User: The target is a Uma2 family endonuclease from Clostridium: MEVKWVNIPNNVKAYYTEKEFEEIQANFNGKAEYENGEIILASNTSIKHNLIKGNILAALIMYLKGSKCRAYDEQIEVIFKNESELHKYKPDVFVMCDNPEKQGESFLSPPKIIFEVISRSTANHDYITKLYVYQKFGVLEYNIVEQNGFIVQYTLIEGQYQITNTFKGEEIYTSTIFKDLSINLKDIFE
The starting design is a 65-residue minibinder: MKFDVLSEADDYTKLLVTKESTGDTFIAYVYSDEDGSDVVKFISDGDMSPKDVVEAANEIIELFR

Modelled complex:
Amino acid sequence: MEVKWVNIPNNVKAYYTEKEFEEIQANFNGKAEYENGEIILASNTSIKHNLIKGNILAALIMYLKGSKCRAYDEQIEVIFKNESELHKYKPDVFVMCDNPEKQGESFLSPPKIIFEVISRSTANHDYITKLYVYQKFGVLEYNIVEQNGFIVQYTLIEGQYQITNTFKGEEIYTSTIFKDLSINLKDIFE
Amino acid sequence: MKFDVLSEADDYTKLLVTKESTGDTFIAYVYSDEDGSDVVKFISDGDMSPKDVVEAANEIIELFR
């Protein structure tokens, strides 16, 4: 492919407003996320991504049955907001507890636990930004799930994320928030 | 829409998107992976309407499918 040099505006960068995002979200057939003025639109996920996400969700639903916590998937929006930042994400799997604050059909409170299923090709961009946001807004445990069978677990310790574990192969995922929550990696990835 | 490749990196393609009817342009970053999932991130000036963002995203997703 031959690259053409074109005249690019070099001094104006427009961010989208929340209202503009809501209009985009209402008319896009796919996942829409808002990242402090930037619009992120994703196509439908692969069968493998959906299977891994579904396996994690099922395990969490069964574990949390009868408790004050519930697991949700990417159909539900979570709003991370302070005086200067606004992020609206749809995490692949997350846990909310204790009647969290809501805005319409979106949560206004940070989840206790998040799992994000990523591919290697998108990992660096979304990984860094979401790591910062989840840490800043108080998500207690953040699990980055690579479709090749590897999980990195971050835990919020004194306001900062630290890697508390990695899981691979036939190991057993264990939560740092729910001591009895364990999921065999075979049940996640197979 | 018209799409011109500005650059390619290991994990994204940077596109100049032109709305042919108006001459308006904006920048899109396309992140594709091996399982067919595509993420389009828009950073543009103030001229790209919500409707045009959706149209461009759908066209880009089809191009990278």
How does it sit on the target?

Model: All structures and binding outcomes here are computed rather than measured. The binder's fourth strand pairs with a target strand, with binder D38, V40 and F42 making backbone hydrogen bonds to target S43, L41 and I39. The binder's helix lays P50, V53, V54 and I61 against a target surface that includes Y16, I24 and F28. Binder Y31, D33 and D35 form hydrogen bonds with target H125, S119 and S46, while binder L6 rests on target I8.

User: What is the verdict on S44→K?

Model: Beneficial, by prediction. In this binder loop, serine makes a backbone hydrogen bond with target A14. Lysine instead lies along target A14, Y15 and Y16 and forms a salt bridge with target E20. Its long, positively tipped side chain seems to outweigh the loss of a hydrogen bond between binder M48 and target Y16. K44 joins the parent sequence, the best design so far, on which each new variant is built.

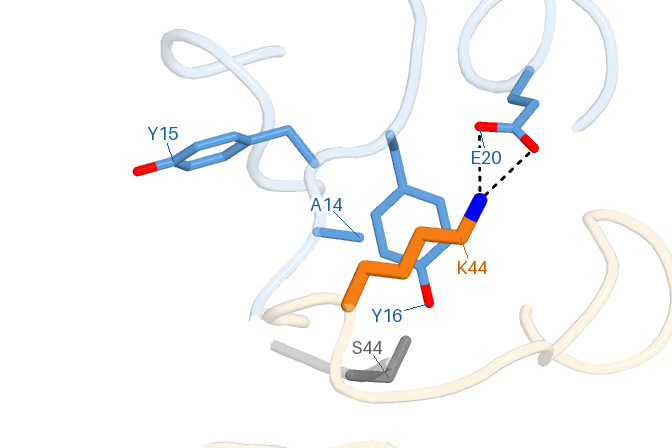
S44→K with target A14, Y15, Y16 and E20, showing the old side chain in gray, the new one in orange and target residues in blue. The close-ups each come from a single predicted structure, whose polar contacts are dashed; the text goes by what most predictions agree on, which may be fewer bonds.

User: With S7→E, would the binder hold the target more firmly?

Model: Yes, more firmly, according to the prediction. Serine and glutamate at this first-strand position both only graze target W5, so the contacts do not explain the gain. E7 is carried forward.

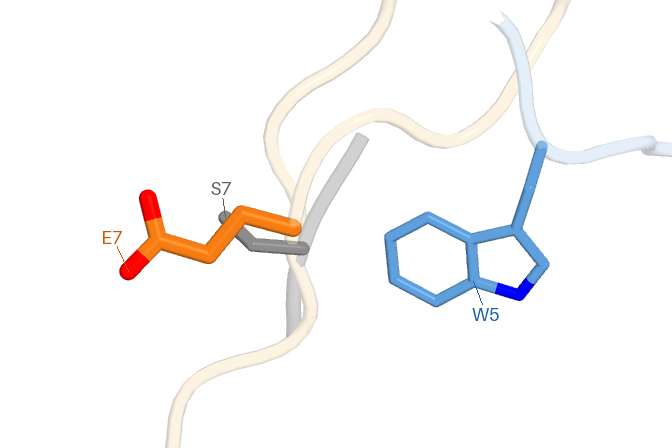
S7→E beside target W5.

User: Is D33→N affinity-enhancing, affinity-reducing or affinity-neutral?

Model: Affinity-reducing, as modelled. In the parent sequence, this third-strand aspartate nestles against target S119 and S121 and hydrogen-bonds to both. Asparagine keeps only the bond to S119. Binder E34 gains contact with target S121, and binder D35 a hydrogen bond to target Q147, but these apparently cannot replace a carboxylate that engages both serines. D33 stays.

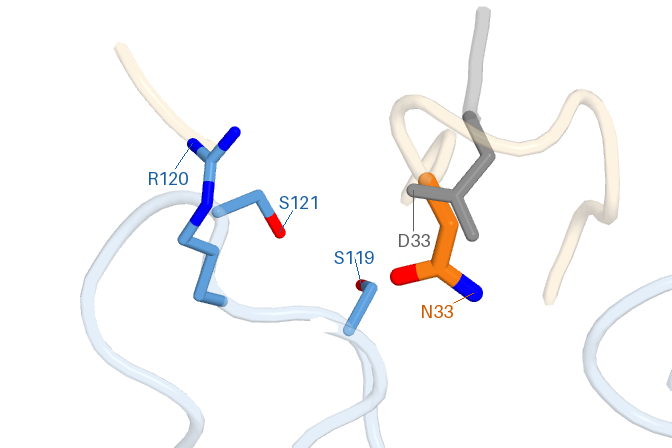
D33→N with target S119, R120 and S121.

User: Will L6→V let the binder engage the target more strongly?

Model: No, it is expected to engage less strongly. Leucine reaches from the binder's first strand to target V6 and I8, whereas valine merely brushes target W5. Although still hydrophobic, valine is probably too short for that patch. L6 is kept.

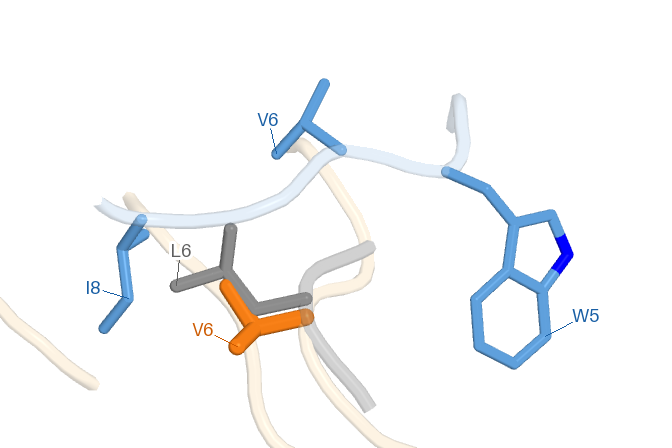
L6→V with target W5, V6 and I8.

User: Predict the effect of I43→N on complex formation.

Model: Complex formation is predicted to be disfavoured. Both residues lie against target E38 from the binder's fourth strand, so the contacts offer little explanation. Isoleucine generally suits a strand better than asparagine and may help hold this one in shape. I43 remains.

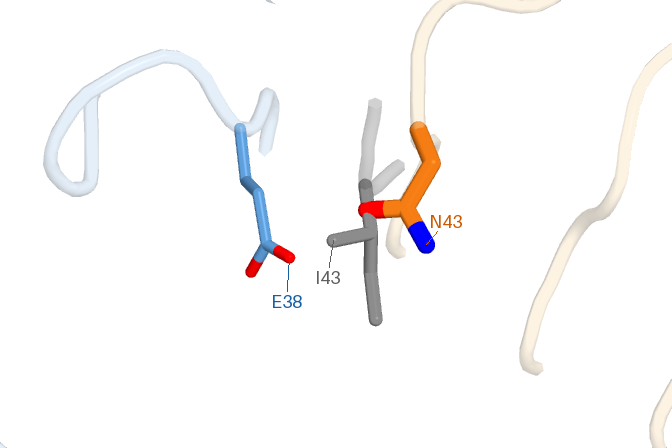
I43→N beside target E38.

User: Rate M1→Q as positive, negative or null for affinity.

Model: Negative, most likely, going by the prediction. Neither methionine nor glutamine makes lasting contact with the target from the binder's N-terminus, which leaves the result unexplained. The parent sequence keeps M1.

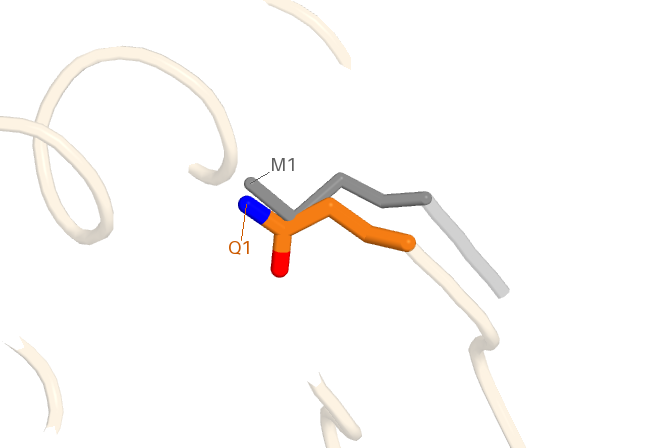
M1→Q, with no target residue near enough to draw.

User: And the verdict on G46→A?

Model: Detrimental, as computed. This loop glycine lightly touches target K13, and alanine has no consistent target contact. So faint a contact says little, though the loop may need a backbone shape that glycine adopts more easily. G46 is retained.

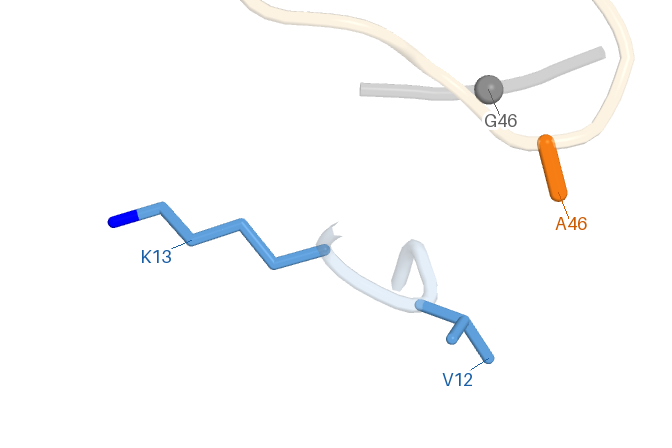
G46→A near target V12 and K13.

User: Would P50→V give the binder a firmer hold?

Model: No, the predicted hold is far weaker. Proline in the binder's helix fits against target E20, E23 and I24, while valine keeps only E23 and I24. Proline's rigid ring may both fit this surface and help start the binder's helix. P50 stays.

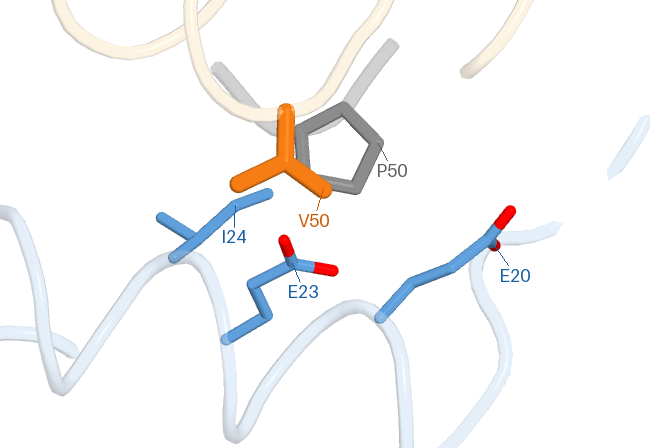
P50→V with target E20, E23 and I24.

User: How would you categorise P50→K for affinity?

Model: Strongly affinity-reducing, by prediction. Lysine touches target E20, E23 and I24 as proline does and even adds a salt bridge to E20, but binder V53 loses contact with target Y16. Since valine and lysine both fare badly, proline's shape probably matters more here than an extra charge pair. The parent sequence is unchanged.

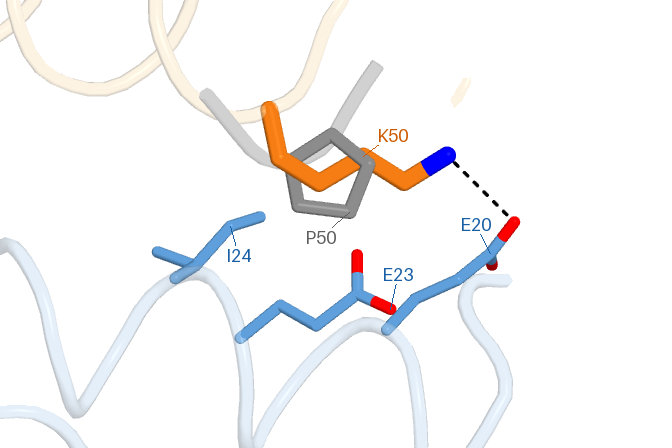
P50→K with target E20, E23 and I24.

User: Will D4→Y make the binder engage more strongly?

Model: No, less strongly, as modelled. Aspartate in the binder's first strand rests against target V6, while tyrosine finds no stable partner. The larger ring may not fit where aspartate sits. D4 is kept.

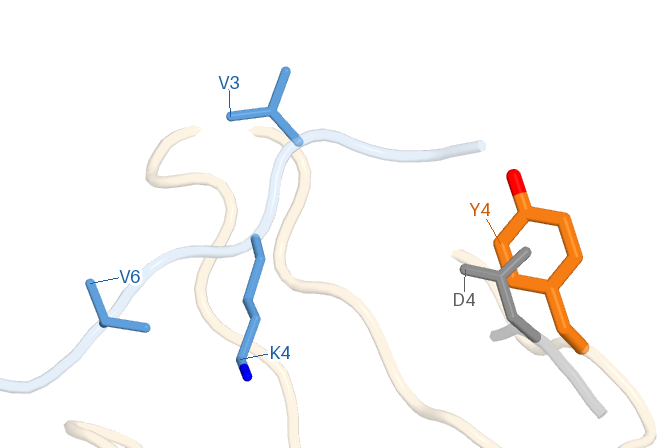
D4→Y near target V3, K4 and V6.

User: What does D11→L do to complex formation?

Model: It is predicted to disfavour it. This loop aspartate hydrogen-bonds to target N124. Leucine's side chain cannot make that bond and settles against nothing else on the target, which plausibly accounts for the decline. D11 remains.

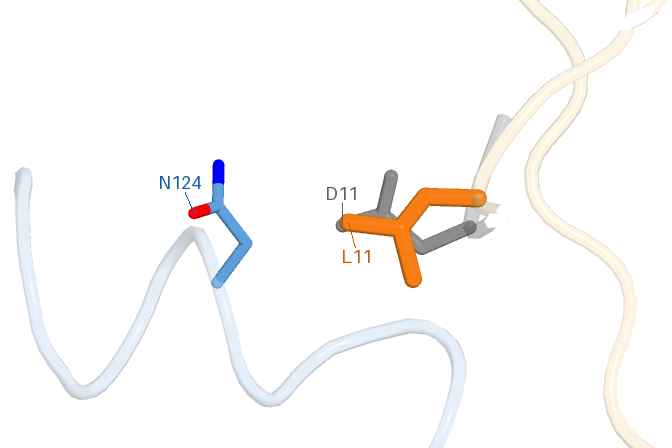
D11→L beside target N124.

User: Is K41→R positive, negative or null for affinity?

Model: Most likely null, on the prediction. Lysine in the fourth strand forms a salt bridge with target E38. Arginine pairs with target D126 instead and leans on target I40. Trading one acidic partner for another appears to be an even exchange, and the parent sequence keeps K41.

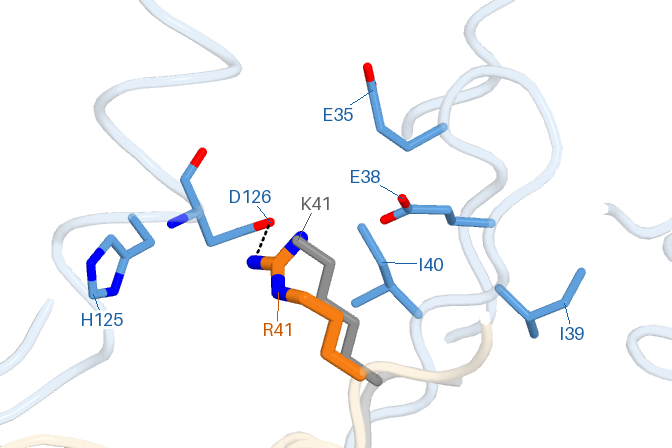
K41→R among target residues including E38, I40 and D126.

User: What is the verdict on D38→V?

Model: Beneficial, as computed. Like aspartate, valine pairs its backbone with target S43, and it gains further backbone hydrogen bonding there. Binder V39 now meets target A42, and binder A57 meets target L41. Valine's side chain cannot hydrogen-bond, so its preference for strand geometry may be what seats the fourth strand better. V38 enters the parent sequence.

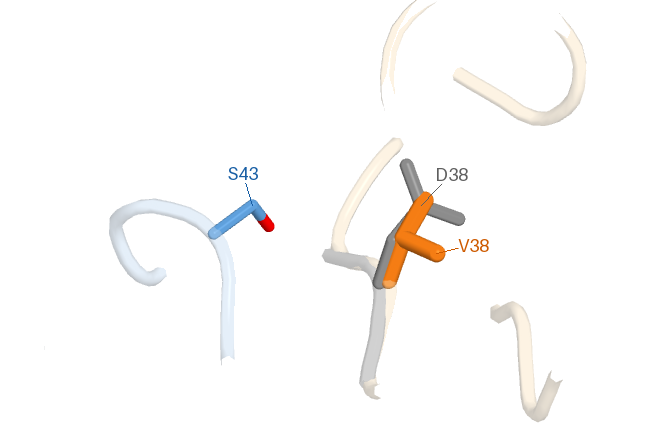
D38→V beside target S43.

User: With D10→E, would the binder hold on more firmly?

Model: No, it is expected to hold about as firmly as before. Aspartate in this loop has no persistent target contact, while glutamate gains a backbone hydrogen bond with target R120. That bond brings no clear advantage, so D10 stays.

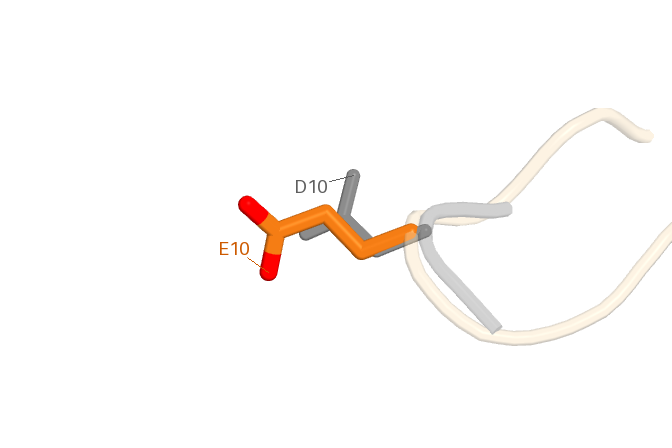
D10→E, with no target residue drawn.

User: Categorise V53→F: does it enhance affinity, reduce it or leave it alone?

Model: It greatly reduces predicted affinity. Valine in the binder's helix sits against target Y16 and I24. Phenylalanine also reaches target I39 and L41, and binder F42 gains packing against target I39. However, binder P50 loses target E20 and I24, and binder A57 loses target L41. The bulky ring probably displaces the helix despite touching more of the target itself. V53 is retained.

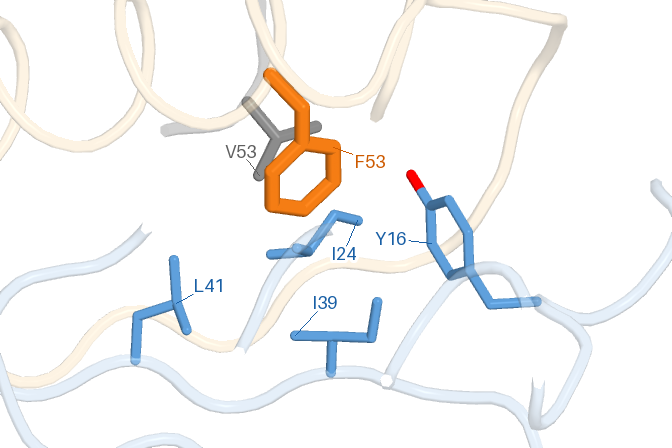
V53→F with target Y16, I24, I39 and L41.

User: Will F42→I let the binder engage more strongly?

Model: Yes, more strongly, by prediction. Isoleucine preserves this fourth-strand position's backbone pairing with target I39 and its contact with target L41, and adds packing against target Y16 and I39. Binder P50, V53 and A57 lose contact with target E20, Y16 and L41, respectively. The smaller, branched side chain seems to fit this hydrophobic patch well enough to offset those losses. I42 is carried forward.

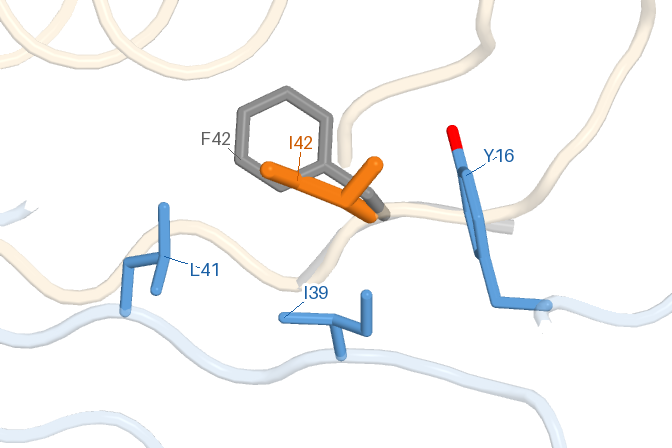
F42→I with target Y16, I39 and L41.

User: Predict the outcome of K44→L for complex formation.

Model: Complex formation is predicted to be strongly disfavoured. Leucine retains lysine's contacts with target A14 and Y16 but loses target Y15 and the salt bridge to target E20, although binder P50 regains contact with E20. Lysine outperforms both serine and leucine in this loop, suggesting that the position needs reach and positive charge together. K44 stays.

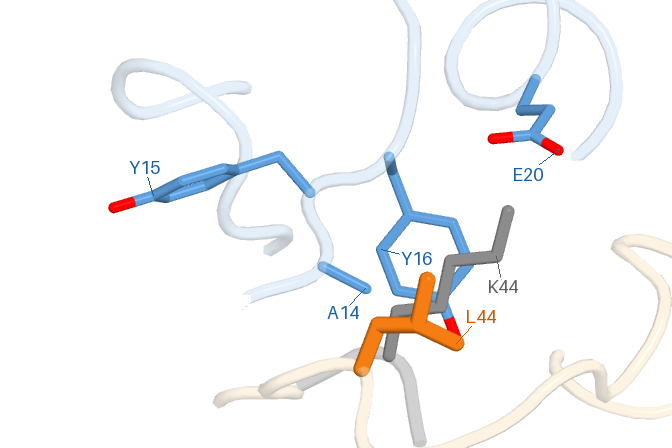
K44→L with target A14, Y15, Y16 and E20.

User: Which variant is best overall?

Model: The one carrying S7→E + D38→V + F42→I + S44→K: MKFDVLEEADDYTKLLVTKESTGDTFIAYVYSDEDGSVVVKIIKDGDMSPKDVVEAANEIIELFR

Its predicted binding is far better than the starting design's, and its interface is modelled with confidence.

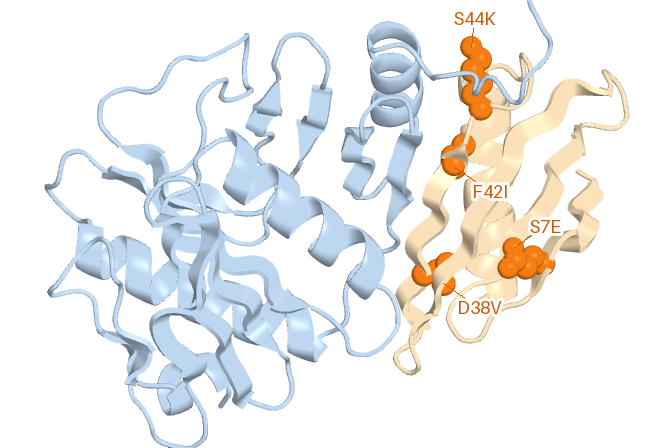
The whole final complex, with the target in pale blue, the binder in pale orange and the side chains that differ from the start as orange spheres.

User: What does this target want from a binder?

Model: The predictions favour a binder strand paired along target I39 to S43, with branched, strand-forming side chains: valine at binder position 38 and isoleucine at 42 and 43. They also favour lysine at binder 44, within reach of target E20. At binder 41, lysine and arginine serve about equally, each finding an acidic partner.

On the binder's helix, they favour compact residues facing the target surface around I24, namely proline at 50 and valine at 53. Binder V54 and I61 also cover target F28, though no variant tests them. Around the edges, they favour aspartate at binder 33 for target S119 and S121, aspartate at binder 11 for target N124, and leucine at binder 6 for target V6 and I8. Binder E7, M1 and G46 are preferred for reasons the contacts leave unclear.

The substitutions most worth avoiding, by prediction, are valine or lysine at binder 50, phenylalanine at 53 and leucine at 44, with a smaller cost for tyrosine at 4. Added contacts alone are a poor guide, because a side chain that gains them may unsettle the fit around it.